Designing a nanobody against a Flavobacterium DUF1508 protein

The target is a DUF1508 domain-containing protein from Flavobacterium: MFYKLFILGVFSIYRSKDGQYRFCFNSRKGKPLFTSSKFELRFECEDAVRVLQEAVGLLTFETTKNSDGSVTLVCQFATFLVKSRKFTTAFRQQKAVDELKRTAAKAEILDFSSALDVFPD

The starting binder is a nanobody of 122 residues: EVQLQASGGGFVQPGGSLRLSCAASGSTYGFLYLGWFRQAPGKEREFVSAIDLLYGNTSYYADSVKGRFTISRDNSKNTVYLQMNSLRAEDTATYYCAPRDYTSSGYSWDYWGQGTQVTVSS

Structure prediction before any mutation:
């Protein structure tokens, strides 16, 4: 049963220490590739995943060169953004983008957040 | 500035139904969501349901109300409805509607109008 989840990329929704929600897109091997900005409520994070899945064919990425020579990609939406892990080669960068574009629309969403949606303190 | 007015609450027996209305006093341009929240005495305010106004018409529900409550909007009016079916005692609360604005620099779910009381009791 769970082995099917590792054939495609996977979205993970989680709650950070400050009580806010994020999603992460993980590769088929479980590697975190892209991480979202924060959401106050779980449903906002769920809706952001849906928005990304519907827009996957139209994604554009802005490249930021870090001080250590690595590269980070940003994809900006109207109300949130996703930011890649750091990449040291153009090849690995392109593989992450390709995996997102190829698998995100059908990727399963795993929710690792707490049960009730309450406003964080 | 937009104000939201929740109405339609009342007394109902377990298993009964109510429909709540949330009317906006102005344009909802710039709203990402309109949402329903509730607060019972001595408890924290909790999310009930929301509808996405920017990216389509997708609806979201808290786990505790899925399958019993339905959110909808009237496109000809600035009004969102919450149809509440199969009501239970634990649904007793003051219900509020609130917007999520994507165009302001400071997002806040703090634009809570007057709530409407829902009491489910035998």
């Amino acid at each position: 049963m769970f082995y099917k989840l590792f054939i495609l990329g996977v979205f993970s929704i989680y709650r950070s220490k400050d009580g806010q929600y994020r999603f992460c897109f993980n590769s088929r091997k479980g590697k975190p590739l892209f991480t979202s900005s924060k959401f106050e409520l779980r449903f906002e994070c769920e809706d952001a995943v849906r928005v990304l899945q519907e827009a996957v064919g139209l994604l554009t990425f802005e490249t930021t060169k870090n001080s250590d020579g690595s590269v980070t990609l940003v994809c900006q939406f109207a109300t949130f953004l996703v930011k890649s892990r750091k990449f040291t080669t153009a090849f690995r960068q392109q593989k992450a983008v390709d995996e997102l574009k190829r698998t995100a629309a059908k990727a399963e969403i795993l929710d690792f957040s707490s049960a009730l949606d309450v406003f964080p303190d | 500035e937009v104000q939201l007015q929740a109405s339609g609450g009342g007394f109902v027996q377990p298993g009964g139904s109510l429909r709540l209305s949330c009317a906006a006093s102005g344009s909802t341009y710039g709203f990402l969501y309109l949402g329903w929240f509730r607060q019972a005495p001595g408890k924290e305010r909790e999310f009930v349901s929301a509808i996405d106004l920017l990216y389509g018409n997708t609806s979201y529900y808290a786990d505790s109300v899925k399958g019993r409550f339905t959110i909808s909007r009237d496109n000809s009016k600035n009004t969102v409805y919450l149809q509440m079916n199969s009501l239970r005692a634990e649904d007793t609360a003051t219900y509020y509607c609130a917007p999520r604005d994507y165009t302001s620099s400071g997002y806040s779910w703090d634009y809570w109008g007057q709530g409407t009381q829902v009491t489910v009791s035998s």

The site centres on a helical stretch of the target, where hydrophobic Phe43 and Val51 lie among acidic Glu44, Glu46 and Asp47 and basic Arg50. The target's Glu40 and Leu41 sit in the preceding loop, while its Phe77, Ala78 and Thr79 form a neighbouring patch. All structures here are computed, and each verdict reflects a prediction about the interface, with no measured affinity behind it. Residues are numbered sequentially along each chain, without an antibody numbering scheme.

At the start, the nanobody surrounds target Phe43 with Tyr33 from CDR1, Ala50 from CDR2, Trp109 from CDR3, and Phe47 and Tyr60 from the framework that supports these three loops. Each trial makes one or more swaps in the current lead, the best design so far, and is judged against it.

Trial 1 makes Y55L in CDR2, and predicted binding is sharply reduced. The original tyrosine rests against target Val51, but with leucine the nanobody cannot be placed reliably on the target. Leucine keeps the hydrophobic character while giving up the ring and hydroxyl, so one of those may matter in this setting, though there are no new contacts to test that idea against.

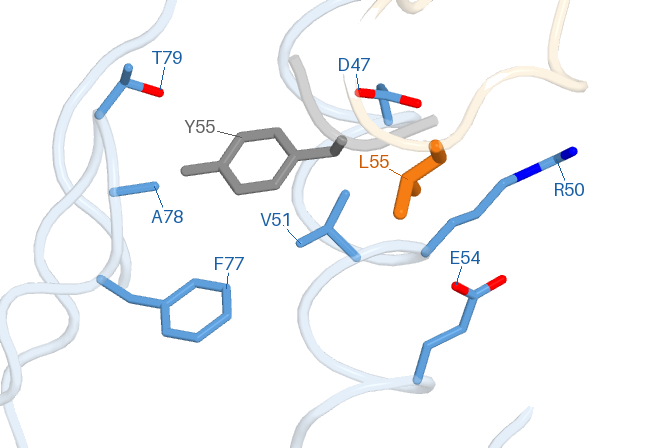
Y55L is shown with the old side chain in gray, the new one in orange, and target residues including Arg50, Val51 and Ala78 in blue. Dashes in these pictures mark polar contacts in a single prediction; some don't hold up in repeat predictions, and the text doesn't count them.

Trial 2 combines L32Y in CDR1 with Y102L and S108G in CDR3, and is predicted to be advantageous. Binder position 32 lies against target Thr79 before and after. At position 102, the tyrosine's packing on Thr79 gives way to a light touch on target Ala78 and Thr79, and position 108 has no lasting contact in either form. These small differences do not explain the gain or single out a swap. All three carry forward.

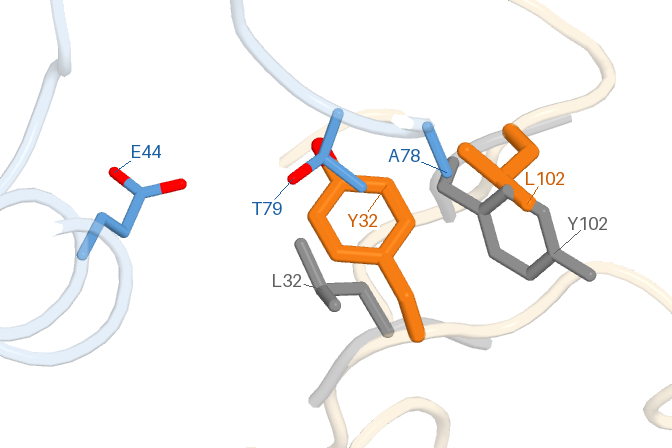
Y102L and L32Y are shown beside target Glu44, Ala78 and Thr79.

In trial 3, T103G in CDR3 reduces predicted binding. Neither threonine nor glycine holds a contact with the target, so the interface offers no direct explanation. Glycine allows a backbone more freedom, which might unsettle this version of the loop.

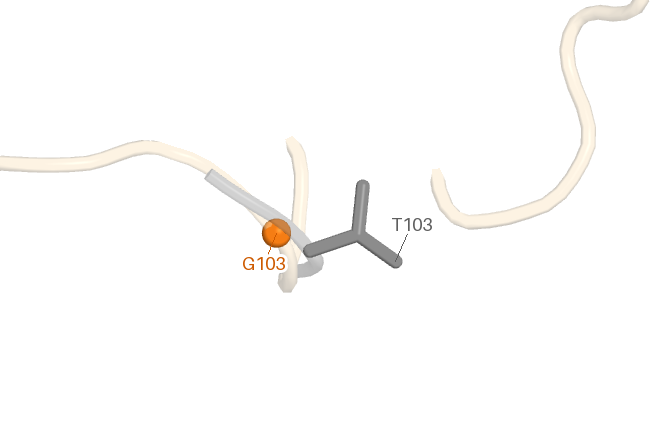
T103G is shown with no target residue near enough to draw.

Trial 4 reverses a charge in CDR2 with D52R, and predicted binding improves. The old aspartate forms a salt bridge with target Arg50, but also sits close to the like charge of target Asp47. Arginine pairs with Asp47 and reaches target Val51, so the likely benefit is a repulsion turned into an attraction.

The neighbours adjust too. Binder Tyr32 and Tyr55 now pack against target Ala78, while Tyr55 gives up its contact with Val51 and its hydrogen bonds to Arg50 and the Ala78 backbone. Arg52 joins the current lead.

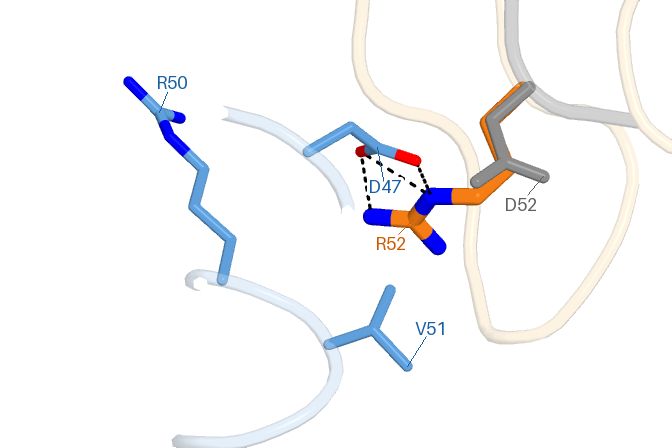
D52R is shown with target Asp47, Arg50 and Val51.

Trial 5 brings Y32L, Y33M, Y107K and W109H, a set predicted to be severely damaging. In the current lead, Tyr33 and Trp109 both cover target Phe43 and Glu44, with the tyrosine hydrogen bonding to target Asp47 and the tryptophan to Glu44. The variant yields no trustworthy complex. Replacing both large rings is a plausible cause, although the other swaps may contribute.

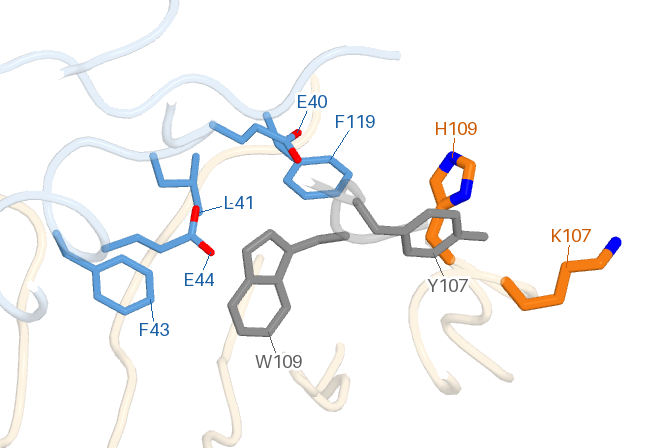
W109H and Y107K are shown with the variant laid onto the earlier design's pose, near target Glu40, Leu41, Phe43, Glu44 and Phe119.

With R100K, S104N, Y107P and G108T, all in CDR3, trial 6 leaves predicted binding essentially unchanged. Lysine keeps the arginine's salt bridge to target Glu44, and position 104 stays out of contact. Binder Pro107 picks up target Gln20 and Lys38, and Thr108 settles against target Glu40, but framework contacts with target Asp117 and Phe119 are lost. The gains and losses may cancel, and the swaps are not kept.

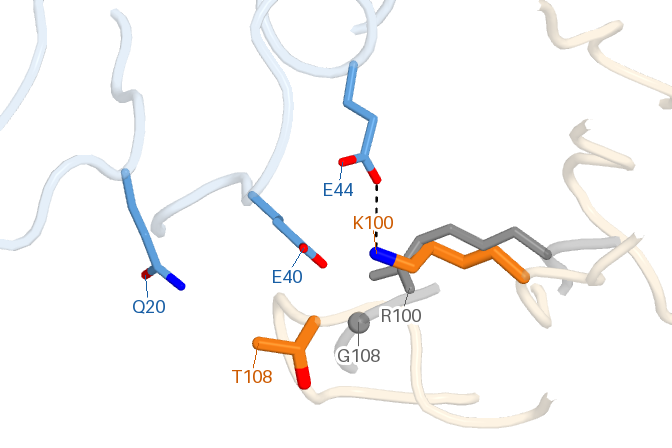
R100K and G108T are shown with target Gln20, Glu40 and Glu44.

Trial 7 makes Y55I, G108H and W109M, and predicted binding is greatly reduced. None of the new residues maintains a contact. Position 55 lets go of target Ala78, and methionine reproduces none of the tryptophan's packing across target Leu41, Phe43, Glu44 and Phe119. Binder Tyr107 takes up contacts with target Glu40 and Leu41, apparently without making up the difference. The tryptophan is the leading suspect, but this trial does not isolate it.

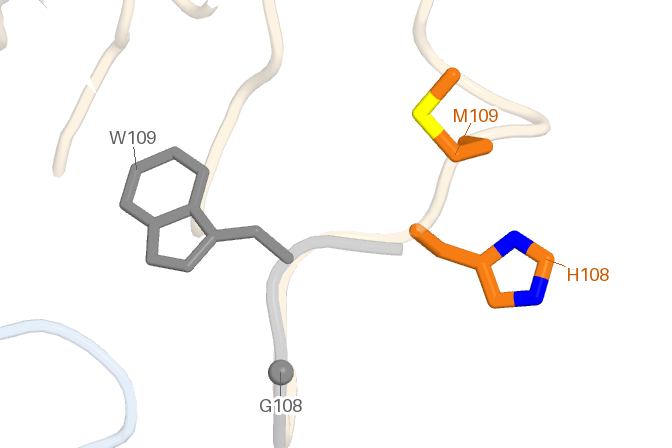
W109M and G108H are shown with the old binder laid onto the new pose and no target residue within drawing range.

Trial 8, made up of Y32I, R100K, Y107V and G108Q, is predicted to be damaging. Binder Ile32 keeps target Thr79 but loses Ala78, while Lys100 preserves the bridge to target Glu44. The new valine and glutamine both lean on target Glu40, yet the nanobody shifts and sheds framework contacts with target Asp117 and Phe119. Trial 6 absorbs those same framework losses, which hints that the cost lies elsewhere, perhaps in the missing ring at position 32.

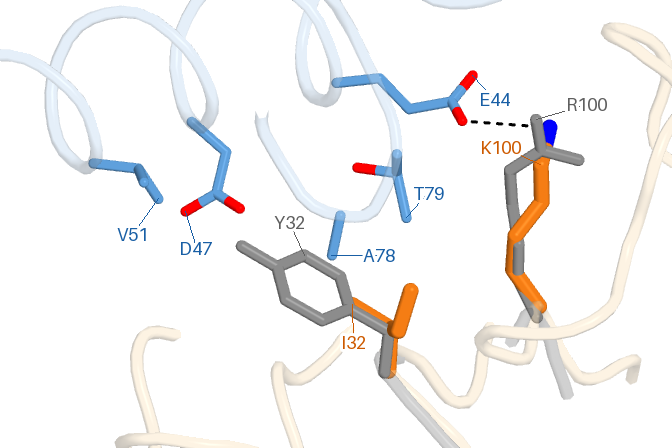
Y32I and R100K are shown with target residues including Glu44, Ala78 and Thr79.

In trial 9, Y33R, Y55S and R100S together reduce predicted binding steeply. Binder Arg33 stays against target Phe43 and forms salt bridges with Glu44 and Asp47. However, Ser100 cannot keep the old bridge to Glu44, Ser55 only grazes target Glu54, and binder Tyr32 leaves target Ala78 and Thr79. The new charge pairs seem unable to repay what the set gives up, even on an acidic surface.

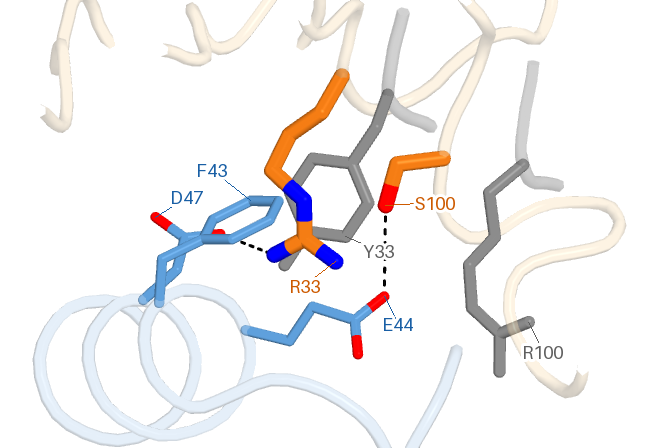
Y33R and R100S are shown against target Phe43, Glu44 and Asp47.

Trial 10 alters CDR1 and CDR2 with Y32H, Y33L, R52H and Y55F, and is predicted to be highly damaging. The original residues span target Phe43, Glu44, Asp47, Val51, Ala78 and Thr79, whereas the variant has no dependable placement. Leucine lacks the hydroxyl of binder Tyr33, and histidine, mostly neutral, is a poor substitute for Arg52. Target Asp47 may therefore be losing both partners at once.

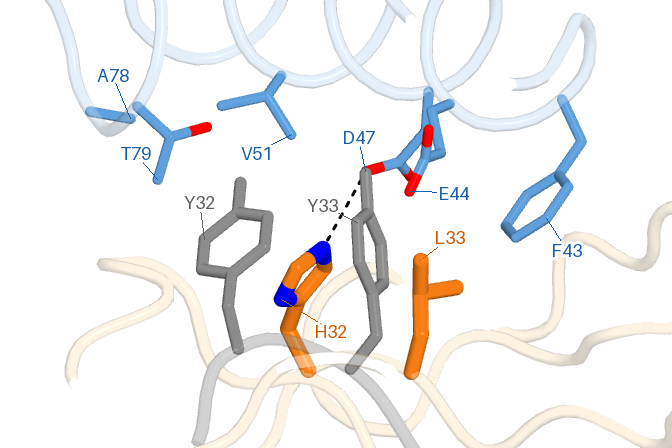
Y33L and Y32H are shown with target residues including Phe43, Asp47 and Thr79.

Trial 11 makes the single swap W109Q, and predicted binding is reduced. The tryptophan's broad packing disappears, along with its backbone hydrogen bond to target Glu40 and its hydrogen bond to Glu44. Glutamine finds no stable partner, the nanobody moves, and contacts with target Ala78, Asp117 and Phe119 slip elsewhere. Since glutamine can also form hydrogen bonds, the result suggests that the large aromatic surface is what seats this position against target Leu41 and Phe43.

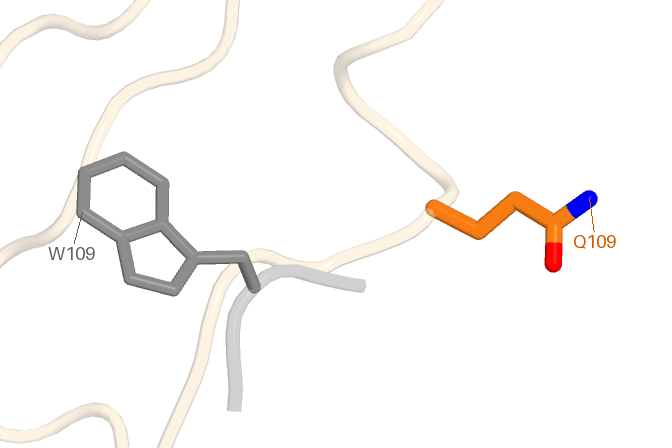
W109Q is shown with the old binder laid onto the new pose and no target residue close enough to appear.

For trial 12 the swaps are Y33Q, Y55S and Y107N, and the predicted damage is large. Binder Gln33 still meets target Phe43 and hydrogen bonds to Asp47, but no longer covers Glu44. Ser55 trades target Ala78 for a faint contact with Glu54, and position 107 remains free. The pose changes, and binder Tyr32 leaves target Ala78 and Thr79 for Asp47. Keeping the hydrogen bond at position 33 appears insufficient to rescue this set.

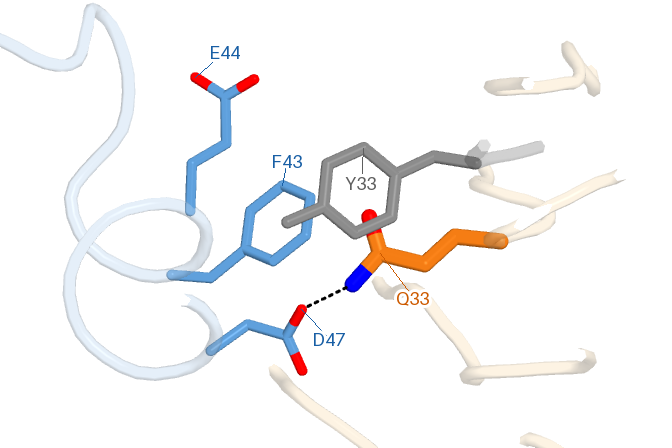
Y33Q is shown next to target Phe43, Glu44 and Asp47.

Trial 13 tries G108N alone, which is predicted to be tolerated. Glycine only brushes target Glu40, and asparagine makes no persistent contact, so the side chain here probably contributes little. Binder Tyr32 and Tyr55 both lose their packing on target Ala78 at no evident cost. The current lead stays as it is.

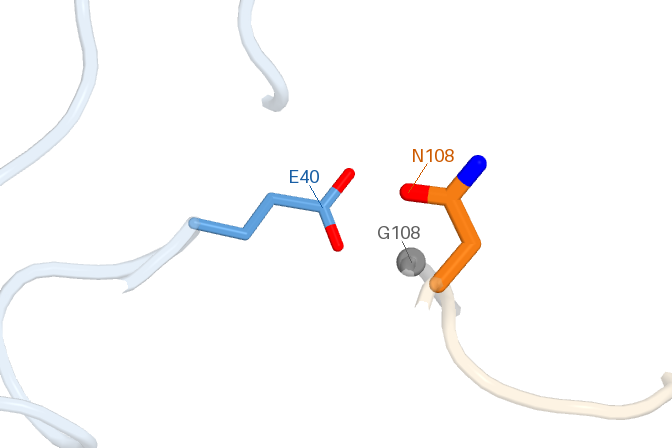
G108N is shown near target Glu40.

Trial 14 changes CDR3 through L102Y, T103R, Y107T and G108S, with predicted binding about the same. Binder Leu102 lies against target Ala78 and Thr79 in the current lead, while tyrosine keeps Thr79 and adds a hydrogen bond to target Glu44. The other new side chains have no regular partners, and binder Phe47 loses target Asp117. Position 102 seems to accept either residue, and nothing is carried forward.

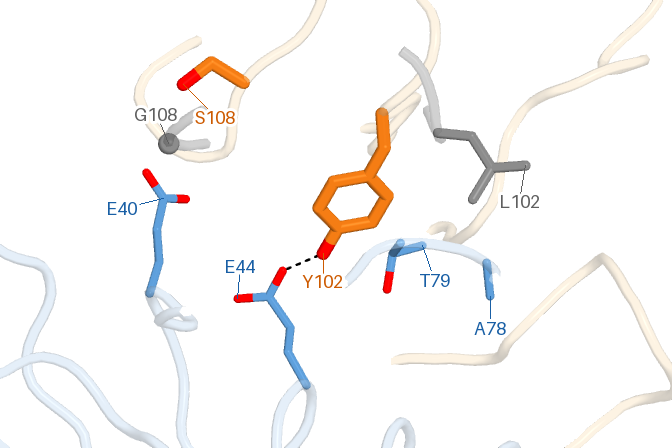
L102Y and G108S are shown with target Glu40, Glu44, Ala78 and Thr79.

Trial 15 combines Y55L, R100K, T103G and S105T, and predicted binding is improved. Where Tyr55 rested on target Ala78, leucine lightly touches target Val51, Phe77 and Ala78. Binder Lys100 keeps the salt bridge to target Glu44 and also packs against it. Positions 103 and 105 stay out of contact, and framework contacts with target Asp117 and Phe119 fall away. All four swaps enter the current lead.

Y55L and T103G are each predicted to be damaging alone in earlier designs, so their surroundings appear to matter. One possibility is that binder Arg52, having taken over target Val51, makes Tyr55 dispensable. The contacts do not account for position 103, and no single swap can claim the gain.

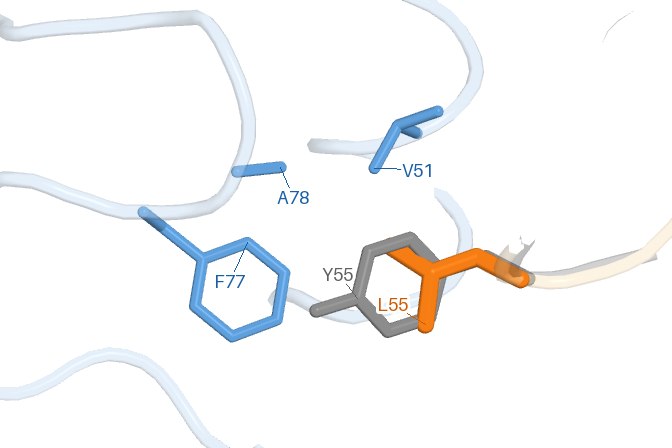
Y55L is shown beside target Val51, Phe77 and Ala78.

In trial 16, Y32S is predicted to be damaging. Tyrosine sits against target Thr79, which the much shorter serine scarcely reaches. The nanobody shifts, with its Tyr33 exchanging target Glu44 for Thr79 and its Leu102 losing Thr79. Bulk at position 32 may help hold the neighbouring side chains in place.

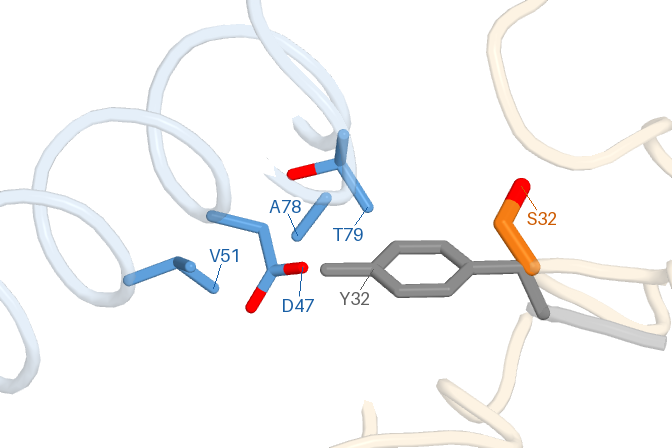
Y32S is shown with target Asp47, Val51, Ala78 and Thr79.

Trial 17 makes F31I, Y32F, L102Y and Y107T, and the set is predicted to be tolerated. Binder Phe32 keeps target Thr79 and adds Val51 and Ala78, suggesting that the tyrosine's hydroxyl is optional. Binder Tyr102 retains target Ala78 but not Thr79, Thr107 finds target Lys38, and position 31 stays off the interface. The pose shifts and binder Tyr33 loses target Glu44. With no net gain, the current lead stands.

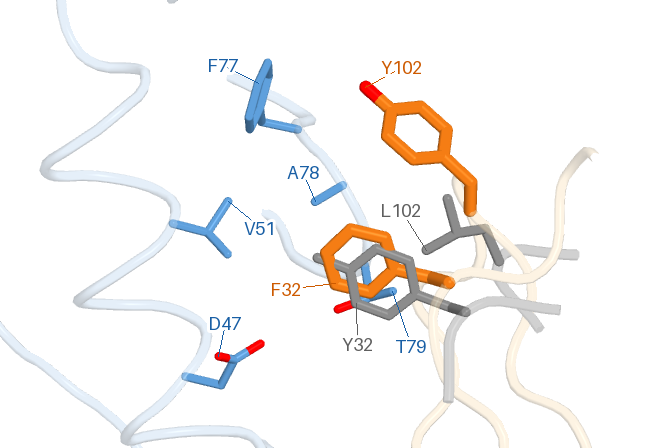
Y32F and L102Y are shown with target residues including Val51, Phe77, Ala78 and Thr79.

The best design overall comes from trial 15 and carries L32Y, D52R, Y55L, R100K, Y102L, T103G, S105T and S108G. Its predicted binding is greatly improved over the start, and its interface is modelled with confidence.

Its sequence is: EVQLQASGGGFVQPGGSLRLSCAASGSTYGFYYLGWFRQAPGKEREFVSAIRLLLGNTSYYADSVKGRFTISRDNSKNTVYLQMNSLRAEDTATYYCAPKDLGSTGYGWDYWGQGTQVTVSS

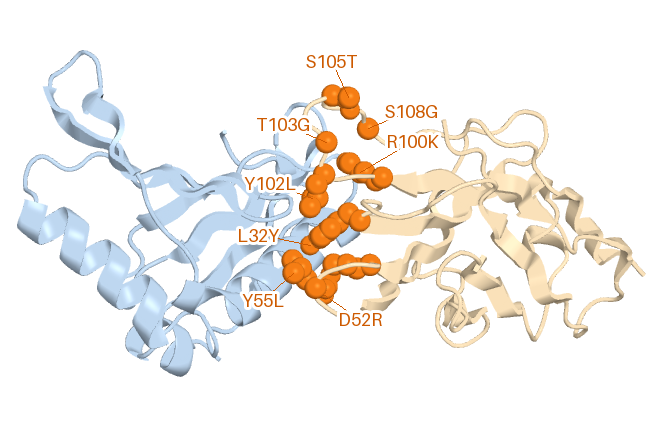
The whole final complex is shown with the target in pale blue, the binder in pale orange, and side chains that differ from the start as orange spheres.

The predictions favor a binder that wraps target Phe43 in aromatic side chains. Binder Tyr33 and Trp109 supply both packing and hydrogen bonds, supported by Phe37, Phe47, Ala50 and Tyr60, which no trial varies. The acidic helix is best met with positive charge: arginine at binder position 52 for target Asp47, and lysine or arginine at 100 for target Glu44. Near target Ala78 and Thr79, the predictions favor tyrosine or phenylalanine at binder position 32 and accept leucine or tyrosine at 102.

Binder positions 107 and 108 accept several side chains, while the effects at 55 and 103 seem to depend on the rest of the design. The predictions argue against an acidic residue facing target Asp47, a small residue at binder position 32, and any of the tested replacements for Trp109. Binder Tyr33 also looks worth keeping, since every design without it has much weaker predicted binding, although it is only ever swapped alongside other residues.